# Nanobody edits against a death-on-curing family toxin

The target is a type II toxin-antitoxin system death-on-curing family toxin from Microbacteriaceae, possibly one domain of it.

Target sequence: MIYHDVDDLLLLASVALGGDAAVRELGLLESAIARPQASYAGEELYPTVPLKAAALMHSIAKNRALVDGNKRLALSALLTFLWMNGFQLTMSNDEAYVFTKQVASGVLDDAEAIAGVMEANIRSRR

Starting nanobody, numbered sequentially along the chain: QVQLVESGGGLVQAGGSLRLSCAASGRIGSNYGMGWFRQAPGKERDIVAAIKWSGSFTYYADSVKGRFTISRDNAKNTVYLQMNSLKPEDTAVYYCNAFNISREEAKVTSSWGQGTQVTVSS

Structure prediction before any mutation:
């Protein structure tokens, strides 16, 4: 299992914004990258790749650590997390846009709901 | 401050290949990332690919995944973009970019090259 660090998210923020990126609260990025590995009573809260990716995306979209570009960062972080761990999202660009807005608005508001949508739209990239 | 010099642009037919190079002057450490952006006429500058200088992480825009490869040569302070299966939609000015990533300042700042034109004819 390959996880993002804060520098990955900072690079992805610059990617999303086309250059310079400013962070309102760096601790919120640190919190987001820790979430996929969260555990309770010795058990992982997010034991599968889709659940881990969903938890990451949810935290980035909800915490809004950047001055600008939080939705784009959330989607980019999801896509790259899946890719690093052997998967890819099969959504069209329009579907991904709608999905990202649903997460940001709270229509999809927990890791299980987000992962449920992803699992219908994911494939192994071998 | 890092200075960036791009090369390798040109005119190519659809289906062809080009390799862009970006030579960086100055020191590149683990706090830097590098990337390629492109700007077509009348459009905003868009990401193509990025790489952490440590090599631990790469990013590709969906439109270029499987066709383009970003790589680095630490000894030459150079980043490359290998562009295969080129399409007319890839026509743009390609800019090399270097990122300074600072956790202490909570920001990323960028340096840019002058750009190199890539034209893909149908």

All structures and binding effects described here are computed, not measured.

## Phe57His

What happens when histidine replaces Phe57 in the nanobody's CDR2?

Result: The variant scores far below the starting design, which remains the working design. Phe57 lies against the target's His4, Asp8, Leu11, Leu12, Thr80 and Met84, whereas with histidine no reliable complex is predicted. A smaller, more polar ring probably suits this largely hydrophobic patch poorly.

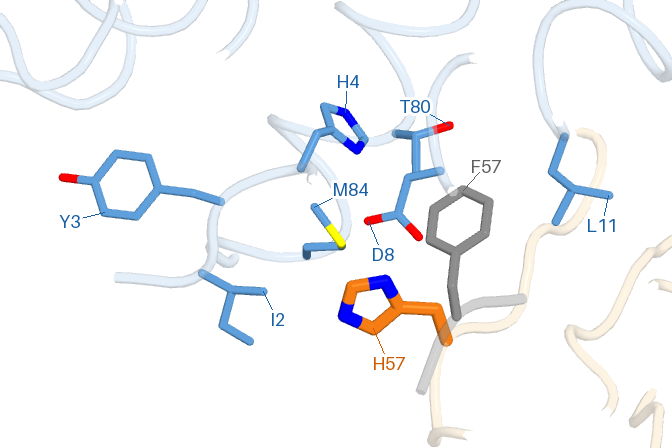
Phe57His near target His4, Asp8, Leu11, Thr80 and Met84, with the old side chain gray, the new one orange and target residues blue. These views use one predicted model apiece and draw its polar contacts as dashes; a bond that most other predictions lack is treated as absent in the text.

## Ala106Gly

How does glycine fare at position 106 in CDR3?

Result: The calculation rates it about level with the working design, so alanine stays. Both residues make a backbone-to-backbone hydrogen bond with target Val23, a contact that needs no side chain.

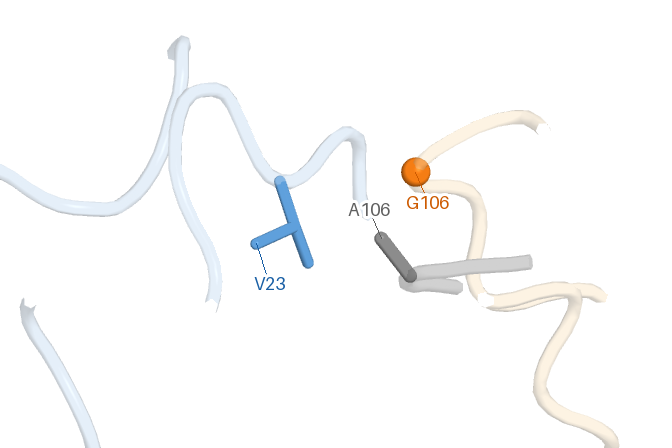
Ala106Gly beside target Val23.

## Val108Gly

And glycine in place of Val108, also in CDR3?

Result: This edit is strongly disfavored by the calculation. Val108 rests against target Leu10, Ser14 and Ala21, and its backbone hydrogen-bonds to that of Ala21. The glycine variant has no dependable binding position, perhaps because it loses that packing and makes the loop more flexible.

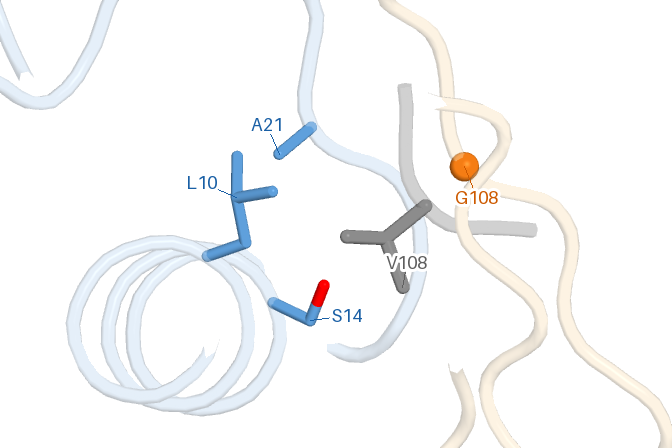
Val108Gly with target Leu10, Ser14 and Ala21.

## Arg103Trp

What does tryptophan do in place of CDR3's Arg103?

Result: It scores far below the working design. Arg103 touches target Val6 and forms a salt bridge with Asp7, but the variant's placement on the target is uncertain. Tryptophan cannot supply the charge pairing, and its rigid bulk may also be hard to fit.

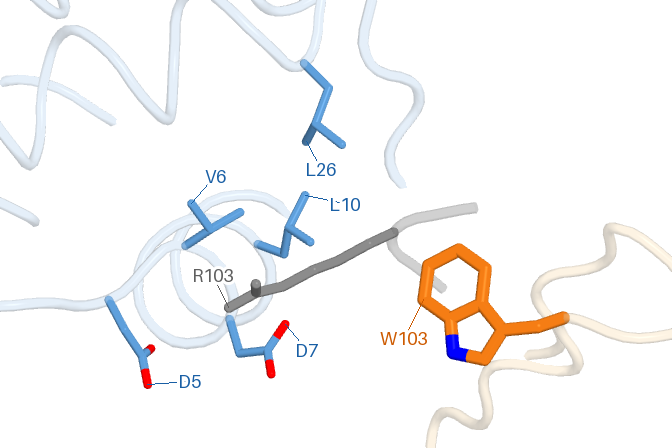
Arg103Trp, overlaid on the earlier design's pose, near target Val6, Asp7 and Leu26.

## Gly33Leu

How does the calculation treat leucine at Gly33 in CDR1?

Result: Leucine is heavily disfavored. Gly33 only grazes target Leu11, and with leucine no convincing arrangement of the two proteins emerges. The likely explanation is that the space here is too small for so large a side chain.

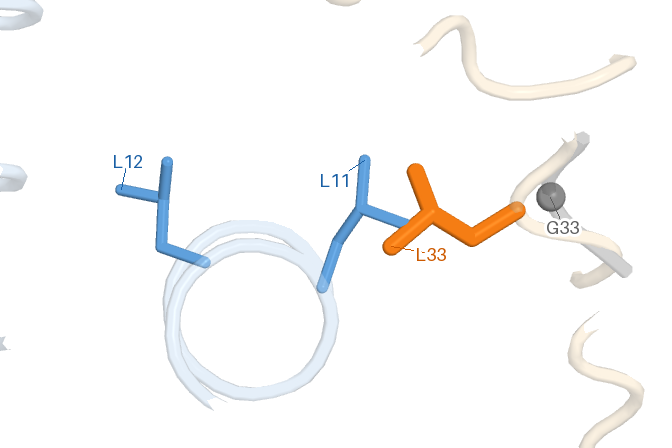
Gly33Leu, overlaid on the earlier design's pose, with target Leu11 and Leu12.

## Tyr59Phe

What follows from removing the hydroxyl of Tyr59 in CDR2?

Result: The score is essentially unchanged, and tyrosine is kept. Tyr59 contacts target Leu12, Val15 and Thr80, and phenylalanine retains the first two. The nanobody's Arg103 also loses touch with target Val6. The ring appears to matter more than its hydroxyl.

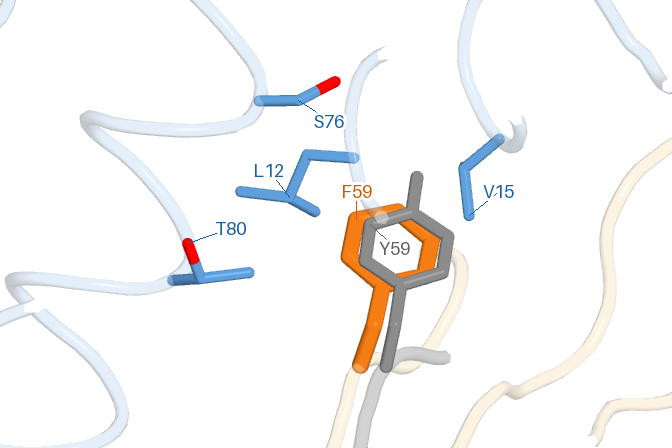
Tyr59Phe with target Leu12, Val15, Ser76 and Thr80.

## Phe99Trp

How does a larger ring fare at Phe99 in CDR3?

Result: The variant scores below the working design and is dropped. Both rings sit against target Leu11 and Ser14, and the nanobody's Ser110 even gains a hydrogen bond to target Asp20. These contacts do not explain the decline.

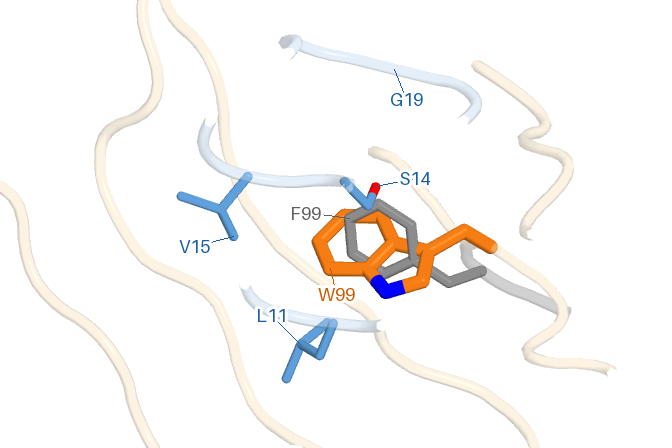
Phe99Trp with target Leu11, Ser14, Val15 and Gly19.

## Lys52Arg

What happens when arginine replaces Lys52 in CDR2?

Result: The edit is favored by the calculation and enters the working design. Lysine forms salt bridges with target Asp5 and Asp8. Arginine keeps both, adds a third with Asp7 and touches Leu11, although the nanobody's Arg103 loses its contact with target Val6. Arginine's broad guanidinium group can engage several carboxylates at once, which plausibly suits this acidic cluster.

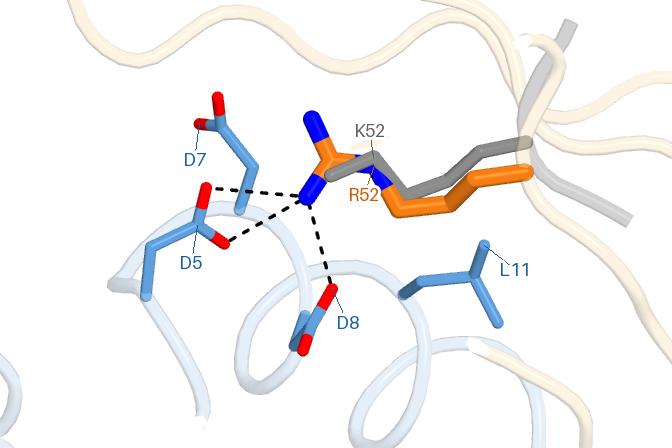
Lys52Arg with target Asp5, Asp7, Asp8 and Leu11.

## Tyr59Arg

With Arg52 in place, how does arginine fare at Tyr59?

Result: This variant scores far below the working design. Tyrosine covers target Leu12, Val15 and Thr80, while arginine yields no trustworthy model of the complex. Since phenylalanine is tolerated, the trouble is probably a flexible, charged group on a surface suited to an aromatic ring.

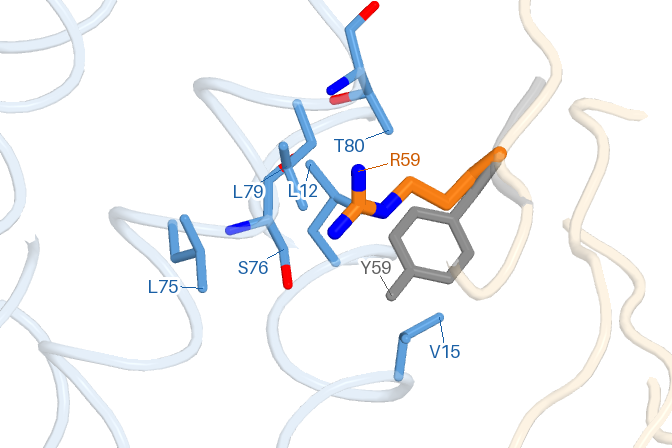
Tyr59Arg, overlaid on the earlier design's pose, near target Leu12, Val15 and Thr80.

## Ile101Val

What is the effect of shortening CDR3's Ile101 by one carbon?

Result: The calculation strongly disfavors it. Isoleucine reaches target Asp7, Leu10 and Leu11, but valine reaches only Leu10. A new contact between the nanobody's Thr109 and target Asp20 does not compensate. Valine seems too short to span this part of the helix.

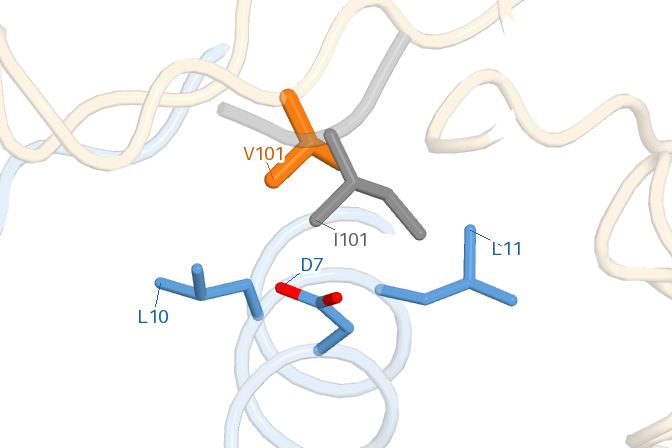
Ile101Val with target Asp7, Leu10 and Leu11.

## Ala106Met

What does a long side chain do at position 106?

Result: Methionine scores about the same as alanine and is not adopted. It keeps the backbone bond to target Val23 and adds packing against Val23, Arg24 and Glu25. Elsewhere, the nanobody's Arg103 gains contact with target Val6 and Leu26, while its Ile101 loses target Asp7. More contacts need not mean better predicted binding.

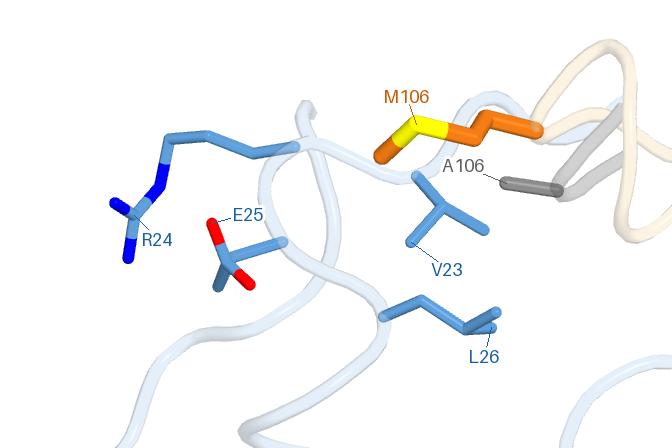
Ala106Met with target Val23, Arg24, Glu25 and Leu26.

## Phe57Gly

What if the side chain of Phe57 is removed altogether?

Result: The score falls far below that of the working design. The ring's packing from target His4 through Leu11 and Leu12 to Met84 gives way to a faint brush with Asp8. The nanobody's Arg103 and Thr109 pick up target Val6 and Asp20, respectively, without making up the loss. Together with the histidine variant, this suggests that Phe57 is a hydrophobic anchor.

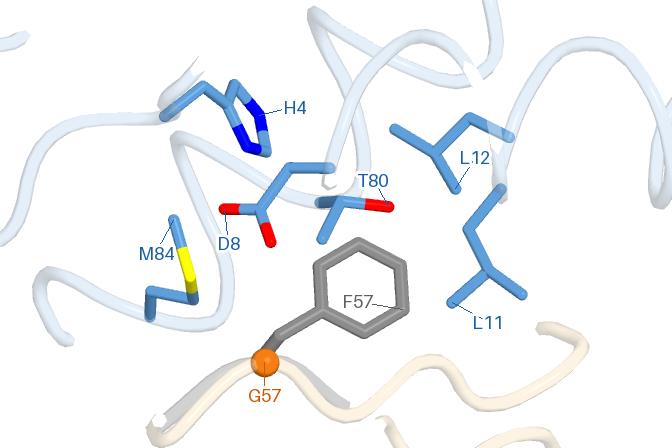
Phe57Gly with target His4, Asp8, Leu11, Leu12, Thr80 and Met84.

## Val108Thr

How does threonine, a polar residue shaped like valine, fare at position 108?

Result: The calculation finds little difference, and valine stays. Threonine keeps the packing against target Leu10 and the backbone bond to Ala21. It swaps packing on Ser14 for a hydrogen bond and adds another to the Ala21 backbone. The nanobody's Phe99, Arg103 and Ser110 also gain contacts with target Gly19, Val6 and Asp20, respectively. The new bonds may simply repay the cost of taking a hydroxyl out of water.

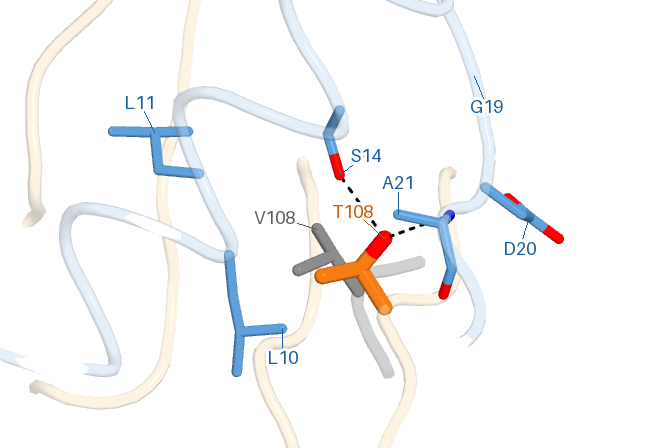
Val108Thr with target Leu10, Ser14 and Ala21.

## Ala106Thr

And threonine at position 106?

Result: Here it is disfavored, so alanine remains. The backbone bond to target Val23 persists, and the nanobody's Thr109 gains a contact with target Asp20, so the contacts offer no clear cause. Unlike glycine, alanine and methionine, threonine branches next to the backbone, which may be awkward at this spot.

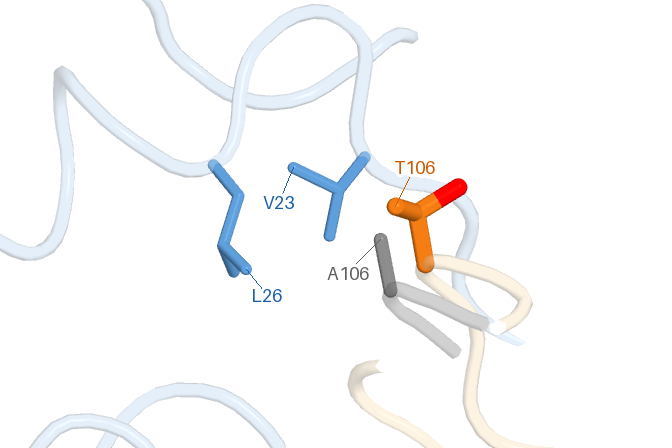
Ala106Thr with target Val23 and Leu26.

## Asn31Phe

What happens when phenylalanine replaces Asn31 in CDR1?

Result: The variant scores far below the working design. Neither residue contacts the target consistently. Elsewhere, the nanobody's Ala106 gains packing on target Val23 and its Ile101 loses target Asp7. These shifts hardly explain so large a drop, though an indirect effect on loop shape is possible.

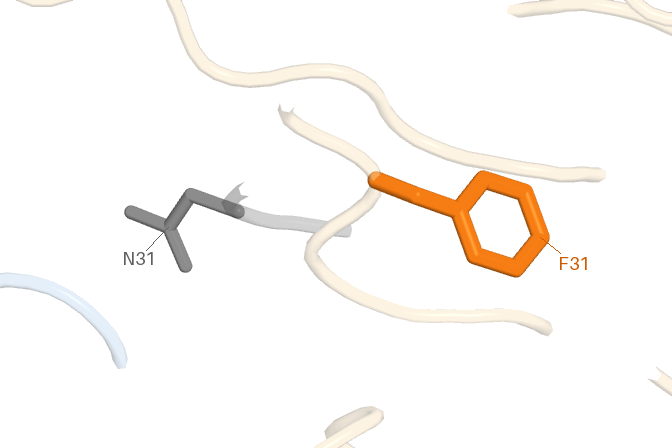
Asn31Phe, with the old binder overlaid on the new pose and no target residue close enough to be drawn.

## Gly33Ala

How does adding a methyl group at Gly33 turn out?

Result: Alanine scores above the working design and is carried forward alongside Arg52. Where glycine makes only glancing contact with target Leu11, alanine packs against it. Given the leucine result, the space seems to fit a methyl group but not a bulky side chain.

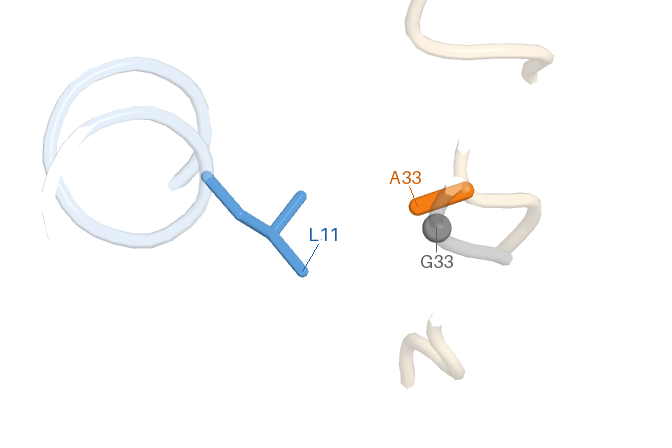
Gly33Ala beside target Leu11.

## Ile101Leu

What comes of exchanging Ile101 for its isomer, leucine?

Result: Leucine is favored by the calculation and joins Ala33 and Arg52 in the working design. With Ala33 present, isoleucine contacts only target Asp7 and Leu10, whereas leucine also reaches Leu11. The nanobody's Ala50, Arg103 and Val108 gain packing on target Leu11, Val6 and Ala21, respectively. Its Asn31 loses a hydrogen bond to target Asp7, and its Lys107 loses contact with target Ala22. Leucine branches farther from the backbone, probably placing its bulk where valine falls short.

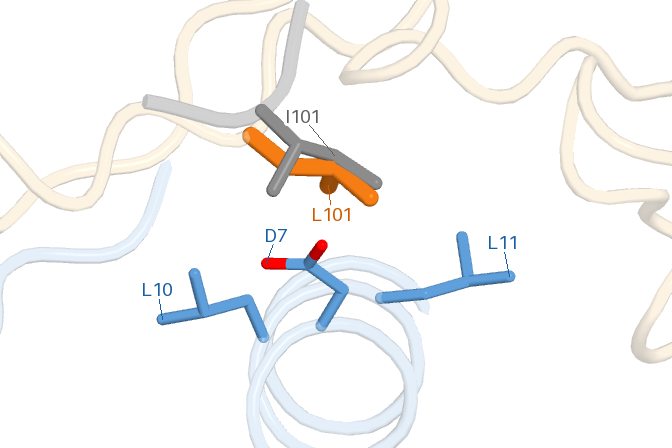
Ile101Leu with target Asp7, Leu10 and Leu11.

## Val108Ile

What is the effect of lengthening Val108 by one carbon?

Result: The calculation strongly disfavors the edit, and valine is retained. Isoleucine keeps the packing on target Leu10 and Ala21 and the backbone bond to Ala21, but loses Ser14. The nanobody's Leu101 also loses target Asp7. With glycine disfavored and threonine tolerated, this site appears to need a side chain of valine's size.

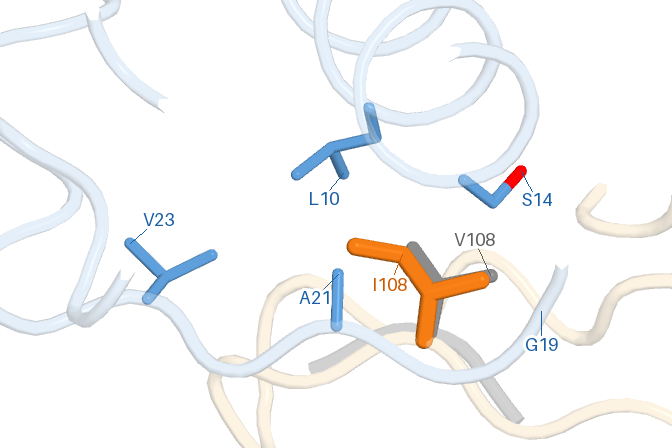
Val108Ile with target Leu10, Ser14 and Ala21.

## The final design

The best design overall carries Gly33Ala/Lys52Arg/Ile101Leu. It scores far above the starting nanobody, and its interface is predicted with confidence.

Final sequence: QVQLVESGGGLVQAGGSLRLSCAASGRIGSNYAMGWFRQAPGKERDIVAAIRWSGSFTYYADSVKGRFTISRDNAKNTVYLQMNSLKPEDTAVYYCNAFNLSREEAKVTSSWGQGTQVTVSS

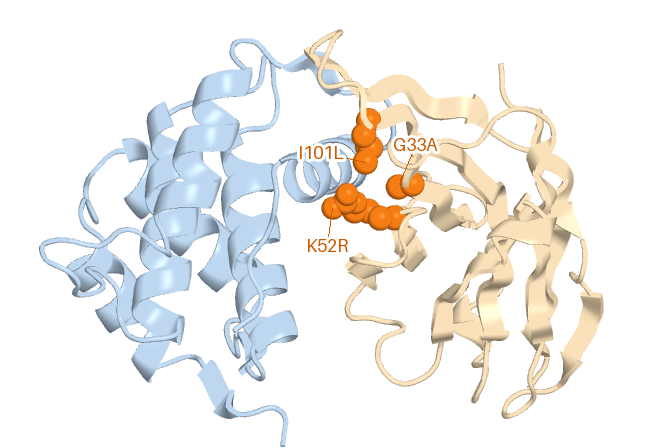
The whole final complex, with the target pale blue, the nanobody pale orange and the side chains changed by Gly33Ala/Lys52Arg/Ile101Leu as orange spheres.

## What this target wants from a binder

The predictions favor close, nonpolar packing around the target helix that bears Leu10, Leu11, Leu12 and Val15. The nanobody surrounds target Leu11 with Ala33, Ala50, Phe57, Phe99 and Leu101. Its Phe57 and an aromatic ring at 59, either tyrosine or phenylalanine, cover target Leu12 and its neighbors. Framework residues Phe37, Ile47 and Lys65 touch target Gly18, Val15 and Trp83, respectively, though no variant tests them.

At the acidic start of that helix, the predictions favor positive charge: Arg52 pairs with target Asp5, Asp7 and Asp8, and Arg103 with Asp7. Along the target's short strand, nanobody positions 106 and 108 make backbone hydrogen bonds to Val23 and Ala21. Position 106 accepts glycine, alanine or methionine, while 108 calls for the size of valine or threonine.

The calculation argues against losing the nanobody's hydrophobic ring at 57, putting a charge at 59 or trading Arg103 for tryptophan. It also disfavors shrinking 101 or 108, adding too much bulk at 33, 99 or 108, and placing threonine at 106 or phenylalanine at 31. Overall, it favors small changes in shape and reach at positions that already face the target.